Q: The target is an alkaline-shock protein from Chloroflexia.

Target sequence: MTQAAGSVSVAPHVLNNLIALAVREVPGIARLGTSPRARSRLRGDGIALAIGADGVNADCYLVALPDTNLVDLGIAVQATVAAVIRELAGMVVREVNVYIQDVEAANA

Starting binder sequence: NPLDDLDYRATTVPKLTDEELEKLLEQVKRAKEKLPGFEITAEEVVDEDGIRWLRIEMVKKEQ

The predicted pose of the binder on its target:
């Protein structure tokens, strides 16, 4: 069985979980955040996907570790999310937006 | 390059103090130097609640 057909019919919640797991491995992330604009309270827990006919838009909300280059972190998260969507789900990616909601304080 | 062919990407970060803004702008400057194939812009945005953020956009240069 290939990943070209049957395995790419991934439920959106499963794709969301796969993205969240991959994002947590990116150096500099303390934790996933929460969408502050969940008007319906049907929030994604840090990863919000909009899946349409023309591709996927992903919004990623996270909290960074202290002493992290936030620009580099955003780039790494964007690359990771796009790769997961393309390689594991076989979908076209249109947008990946990263919202760093906070930076954890260093102890001192 | 997994960032090729994205229609739009941005990183939005909190702007809490002038010191944090200066650090972020230096990070943007270094990113521009490391990635000359990308157009990187940063602009302050104000959300509906009046909170200020820095939005950093990256677009691959096509020329």
């Amino acid at each position: 069985m290939t990943q070209a057909a049957g395995s790419v019919s991934v439920a959106p919640h499963v794709l969301n979980n796969l993205i969240a797991l991959a994002v947590r491995e990116v150096p500099g992330i303390a934790r996933l955040g929460t969408s502050p604009r969940a008007r319906s309270r049907l929030r994604g827990d840090g990863i919000a996907l909009a899946i349409g006919a023309d591709g996927v838009n992903a919004d990623c909300y996270l909290v960074a570790l202290p002493d992290t280059n936030l620009v580099d972190l955003g780039i790494a998260v964007q690359a990771t999310v796009a790769a997961v969507i393309r390689e594991l789900a076989g979908m076209v990616v249109r947008e990946v937006n990263v919202y760093i909601q906070d930076v954890e304080a260093a102890n001192a | 390059n997994p960032l090729d062919d994205l229609d739009y990407r941005a990183t939005t970060v909190p702007k809490l103090t002038d010191e944090e803004l200066e650090k972020l702008l230096e990070q943007v400057k270094r990113a521009k130097e490391k990635l000359p194939g990308f157009e990187i812009t940063a602009e302050e945005v104000v959300d509906e609640d009046g909170i200020r953020w820095l939005r950093i956009e990256m677009v691959k240069k096509e020329q």

A: All structures and outcomes here are computed rather than measured, with each effect judged by comparing predicted interfaces.

Q: What happens when the binder takes P14V and M58R?

A: Predicted affinity rises sharply. In the binder's first strand, Val14 rests against target Ile100, as proline did. In the third strand, Met58 touched target Ile75, whereas Arg58 hydrogen-bonds to target Gln78. The pose shifts too: binder Pro2 and Leu3 lose contacts, while binder Tyr8 reaches target Ala82 and Val93. Valine generally suits a strand better than proline, but either mutation could be responsible. This mutant becomes the parent sequence, the base for further mutations.

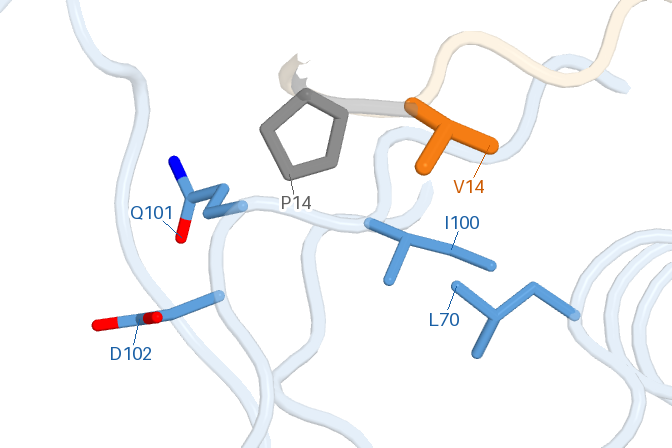
P14V is shown near target Leu70, Ile100 and Gln101, with the old side chain gray, the new one orange and the target's residues blue. The close-ups each come from a single predicted structure, whose polar contacts are dashed; a bond that most other predictions lack is treated as absent in the text.

Q: How do A10N and T12N fare in that first strand?

A: The mutant underperforms in silico and is set aside. Binder Ala10 lay against target Gln78, and Thr12 hydrogen-bonded to it. Now both asparagines make backbone bonds to target Val98, and binder Tyr8 leaves target Ala82 and Val93. The strand seems to slip into a less favorable alignment.

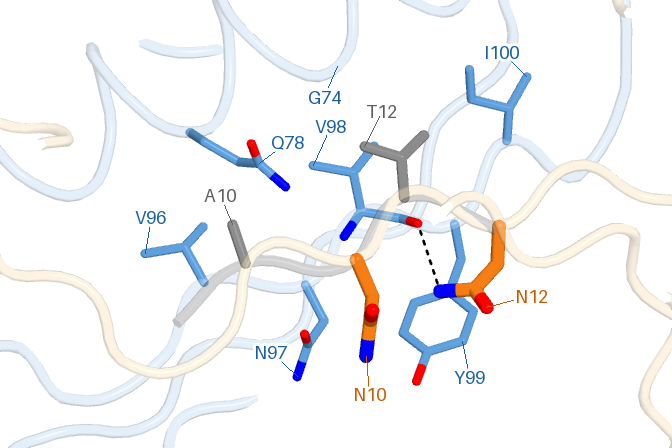
A10N and T12N appear with target Gln78 and the stretch from Val96 to Ile100.

Q: And T12Y alone?

A: It comes out behind in the prediction, so Thr12 stays. Tyrosine gives up the bond to target Gln78, lies against target Asn97 and Tyr99, and pairs its backbone with target Val98 and Ile100. Binder Tyr8 again loses contacts. Perhaps the ring cannot fit where threonine sat and pushes the strand out of register.

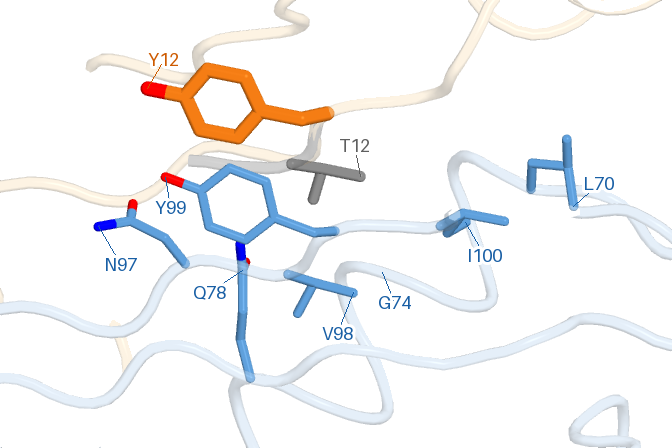
T12Y is shown among target Gln78, Asn97, Val98, Tyr99 and Ile100.

Q: What does Y8R do in the preceding loop?

A: It brings a predicted loss and is dropped. Binder Tyr8 hydrogen-bonded to the backbone of target Gln78 and Ala79 and nestled against Ala82, Val93 and Val96. Arginine finds no lasting contact, and neighboring binder Arg9 loses its backbone pairing with the target. This largely nonpolar patch probably suits a ring better than a flexible, charged chain.

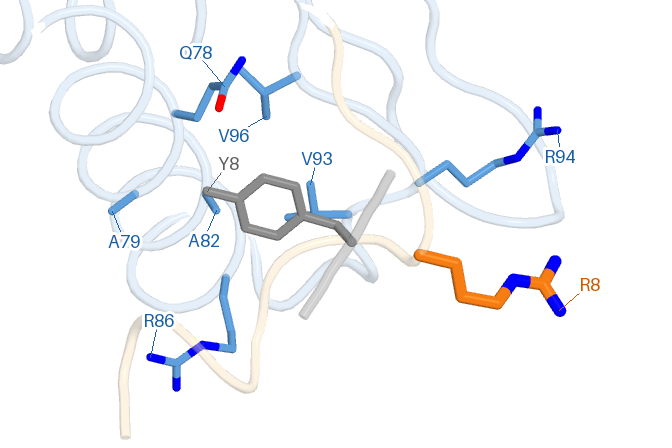
Y8R is drawn with target Gln78, Ala79, Ala82, Val93 and Val96.

Q: What about V13M, in the first strand?

A: This mutant outperforms the parent sequence in silico and replaces it. Like valine, Met13 makes backbone bonds to target Val98 and Ile100 and leans on target Tyr99. Binder Trp53 now meets Tyr99 too, although binder Ala10 loses its contact with target Gln78 and binder Thr11 a hydrogen bond to target Asn97. The longer side chain may improve the fit around the target's ring.

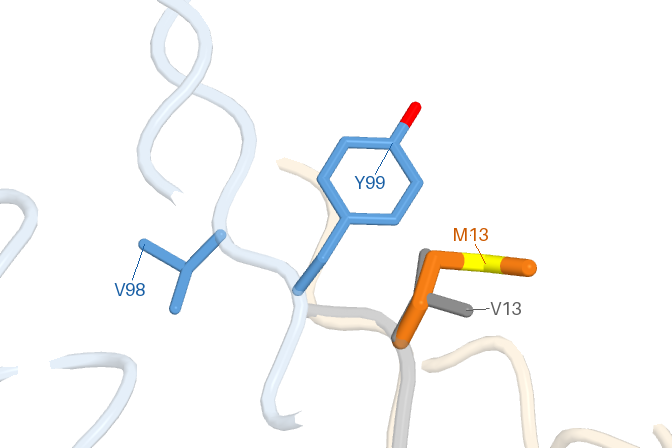
V13M sits beside target Val98 and Tyr99.

Q: Suppose T11W is combined with M13I?

A: Predicted affinity falls steeply, and neither is kept. Ile13 retains methionine's contacts, but Trp11 lacks threonine's backbone bond to target Val96. Binder Arg9 also unpairs from target Arg94 and Val96, and binder Trp53 leaves target Tyr99. The bulky tryptophan may pry the strands apart, though isoleucine could share the blame.

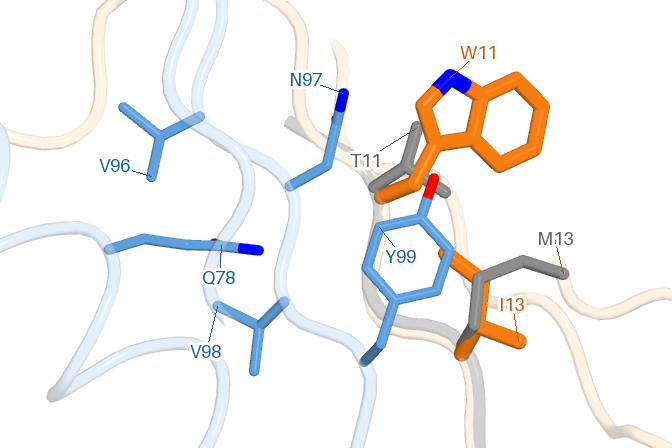
T11W and M13I are shown with target Gln78 and Val96 through Tyr99.

Q: How does the pair Y8T and D49Y compare?

A: It falls far behind in the prediction and is discarded. Thr8 only grazes target Arg94, giving up tyrosine's hydrogen bonds and nonpolar contacts, and backbone pairing frays at binder Arg9 and Thr11. In another loop, Tyr49 reaches target Pro36, where aspartate had no steady partner. Given Y8R, losing the ring at position 8 is a likely cause.

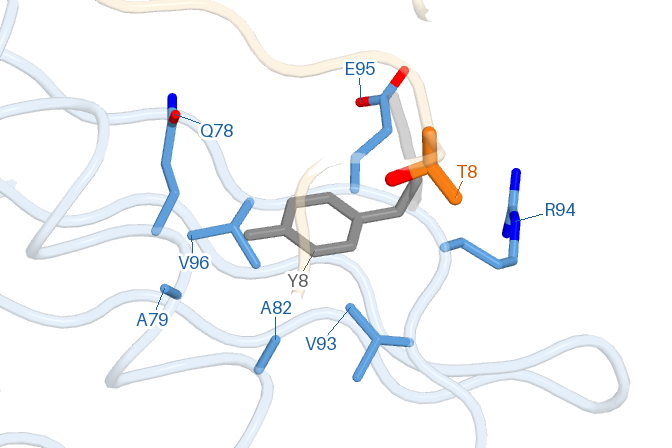
Y8T appears with target Gln78, Ala82, Val93, Arg94 and Val96.

Q: What follows from T12S with K15H, both in the first strand?

A: A large predicted loss, so the parent sequence stands. Ser12 still hydrogen-bonds to target Gln78. His15 keeps lysine's contacts with target Ile100 and Gln101 and adds a hydrogen bond to the latter's backbone. These contacts do not explain the result.

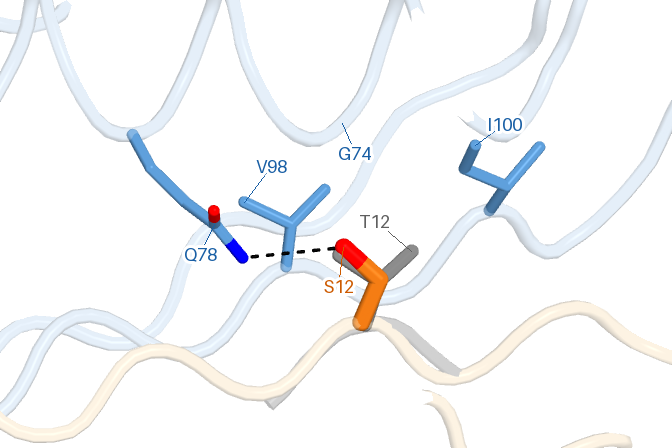
T12S is shown near target Gly74, Gln78, Val98 and Ile100.

Q: And the loop mutations L6R and L35F?

A: Predicted affinity is about unchanged, and neither is adopted. Binder Leu6 touched target Ile75 and Ala79, while Arg6 sits near the like charge of target Arg86. Phe35 meets target Ile75 more fully than leucine did. A cost and a benefit may cancel.

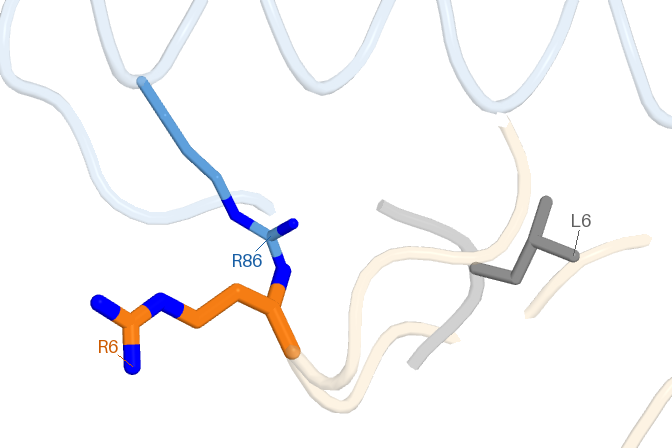
L6R is drawn near target Arg86, with the old binder laid onto the new pose.

Q: What is the effect of K34H, in the binder's first helix?

A: The mutant comes out level in the prediction, and Lys34 stays. Histidine loses the salt bridge to target Asp72, while binder Thr12 gains contact with target Gly74. That salt bridge appears to contribute little.

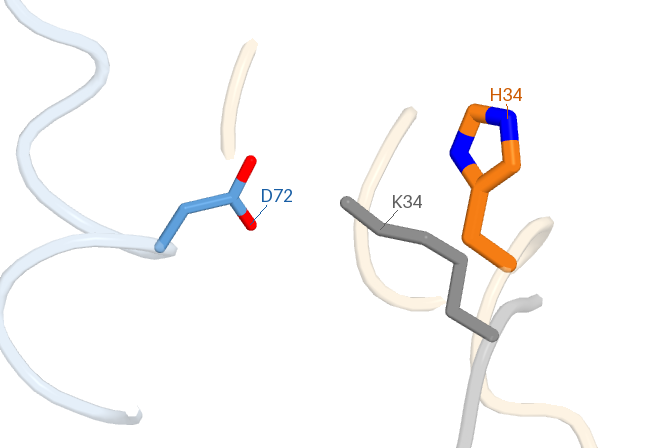
K34H is shown with target Asp72.

Q: How about D5K together with T12V?

A: There is no clear predicted change, so neither carries forward. Binder Asp5, in a loop, formed a salt bridge with target Arg86 but lay near the negative Glu87; lysine merely brushes Arg86. Val12 touches target Gly74 and cannot make threonine's bond to Gln78. A compact, branched shape may matter more here than the hydroxyl.

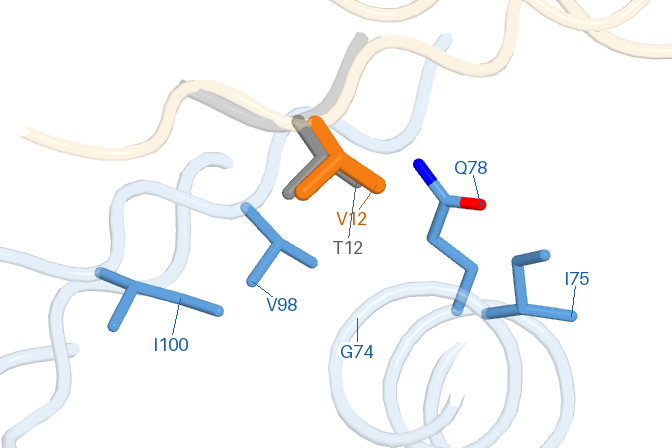
T12V appears among target Gly74, Ile75, Gln78 and Ile100.

Q: What do E20L and E48R do?

A: They are predicted to stabilize the complex, and both enter the parent sequence. In the first helix, Glu20 had no steady partner, whereas Leu20 settles against target Leu70. Loop position 48 makes no lasting contact before or after. The added nonpolar contact is the likelier explanation, though no mutant isolates it.

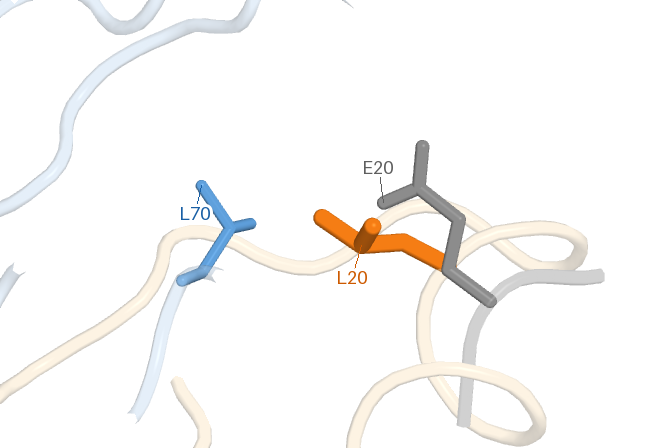
E20L is shown beside target Leu70.

Q: Where do M13F and Q27E leave the binder?

A: About even in silico, with neither retained. Phe13 preserves the backbone pairing and the contact with target Tyr99. In the helix, Glu27 matches glutamine's contacts with target Asn69, Leu70 and Val71. Binder Lys23 gains a bond to the backbone of target Thr68, while binder Leu20 loses touch with target Leu70.

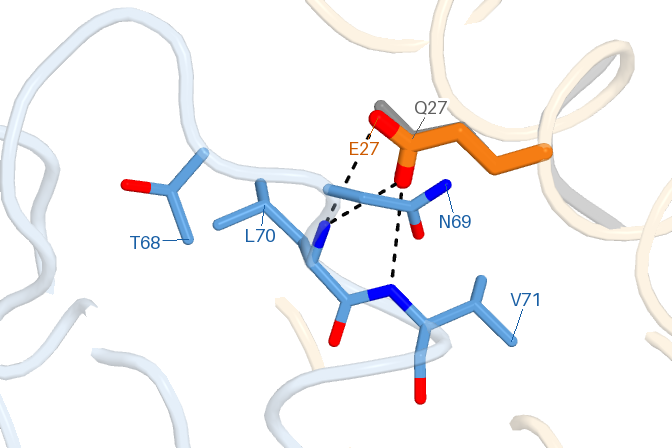
Q27E is drawn with target Thr68, Asn69, Leu70 and Val71.

Q: And M13L by itself?

A: Predicted affinity holds steady, and Met13 remains. Leucine makes the same backbone bonds and also rests on target Tyr99. The position seems to favor nonpolar side chains that, unlike valine and isoleucine, do not branch right beside the backbone.

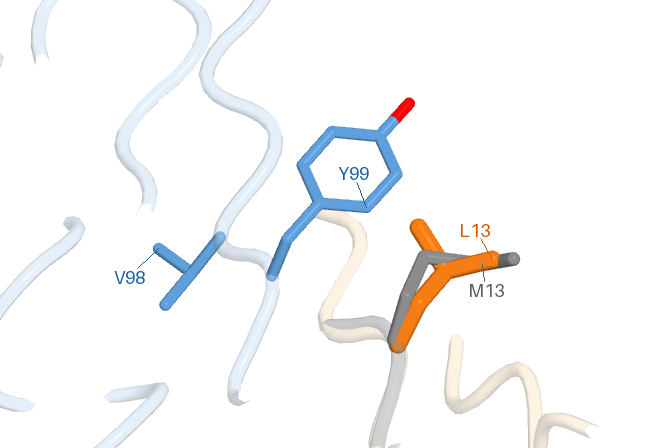
M13L appears next to target Val98 and Tyr99.

Q: What happens with A31M and R58M?

A: The pair is predicted to destabilize the complex and is not kept. In the helix, Ala31 scarcely reached target Val71, while Met31 contacts Val71, Asp72 and Ile75. Restoring binder Met58 keeps the contact with target Ile75 but removes the hydrogen bond to Gln78. That loss, or crowding at position 31, may outweigh the added contacts.

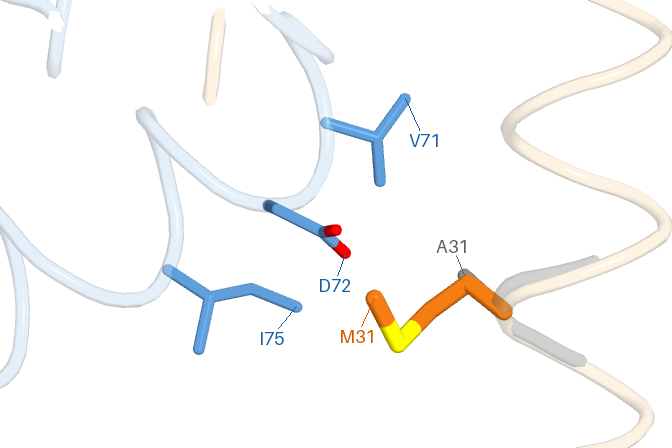
A31M is shown with target Val71, Asp72 and Ile75.

Q: How do D7W and T11L perform?

A: They underperform in silico, leaving the parent sequence as it is. Trp7, in the loop, trades aspartate's salt bridge with target Arg86 for a glancing contact. Leu11 keeps threonine's backbone bonds and adds contact with target Asn97. The lost charge pair is a plausible cause, although replacing Thr11 may also cost something.

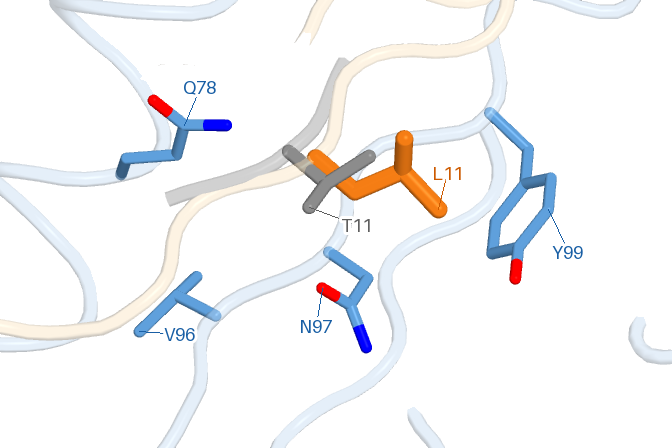
T11L is drawn near target Gln78, Val96, Asn97 and Tyr99.

Q: What about L20V and A31E, both in the first helix?

A: Predicted affinity falls, and both are left out. The shorter Val20 hardly reaches target Leu70. Glu31 gains contact with target Val71 and Ile75 but puts a negative charge near target Asp72. Looser packing and repulsion could each contribute.

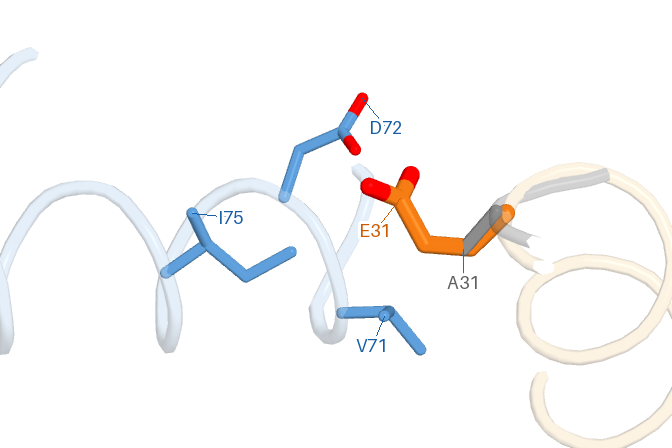
A31E appears with target Val71, Asp72 and Ile75.

Q: Which design ranks highest overall?

A: The one carrying V13M, P14V, E20L, E48R and M58R. It comes out far ahead of the start in the prediction, and its interface is modelled with confidence.

Its sequence is: NPLDDLDYRATTMVKLTDELLEKLLEQVKRAKEKLPGFEITAEEVVDRDGIRWLRIERVKKEQ

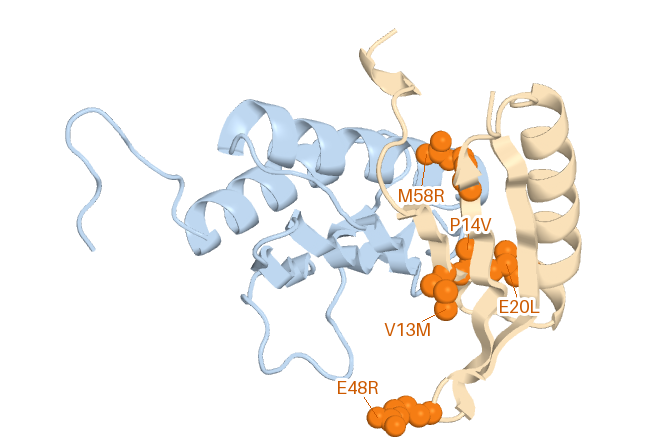
The whole final complex is shown with the target pale blue, the binder pale orange and the side chains that differ from the start as orange spheres.

Q: What does this target want from a binder?

A: The predictions favor a strand whose positions 9, 11, 13 and 15 pair with the target's backbone from Arg94 to Ile100. Just before it, binder Tyr8 appears to anchor that pairing against target Ala82, Val93 and Val96. Along the strand, they favor threonine at 11, threonine or perhaps valine at 12, and methionine or leucine at 13 against target Tyr99.

Paired mutations give less certain support for binder Val14 on target Ile100, Leu20 on target Leu70, Arg58 bonding to target Gln78, and Asp7 opposite target Arg86. The salt bridge from binder Lys34 looks dispensable.

The predictions disfavor removing the ring at binder position 8 or adding bulk at 12, and more tentatively, large side chains at 11 or a negative charge near target Asp72. Extra contacts alone do not assure a predicted gain, especially when the strand pairing slips or frays.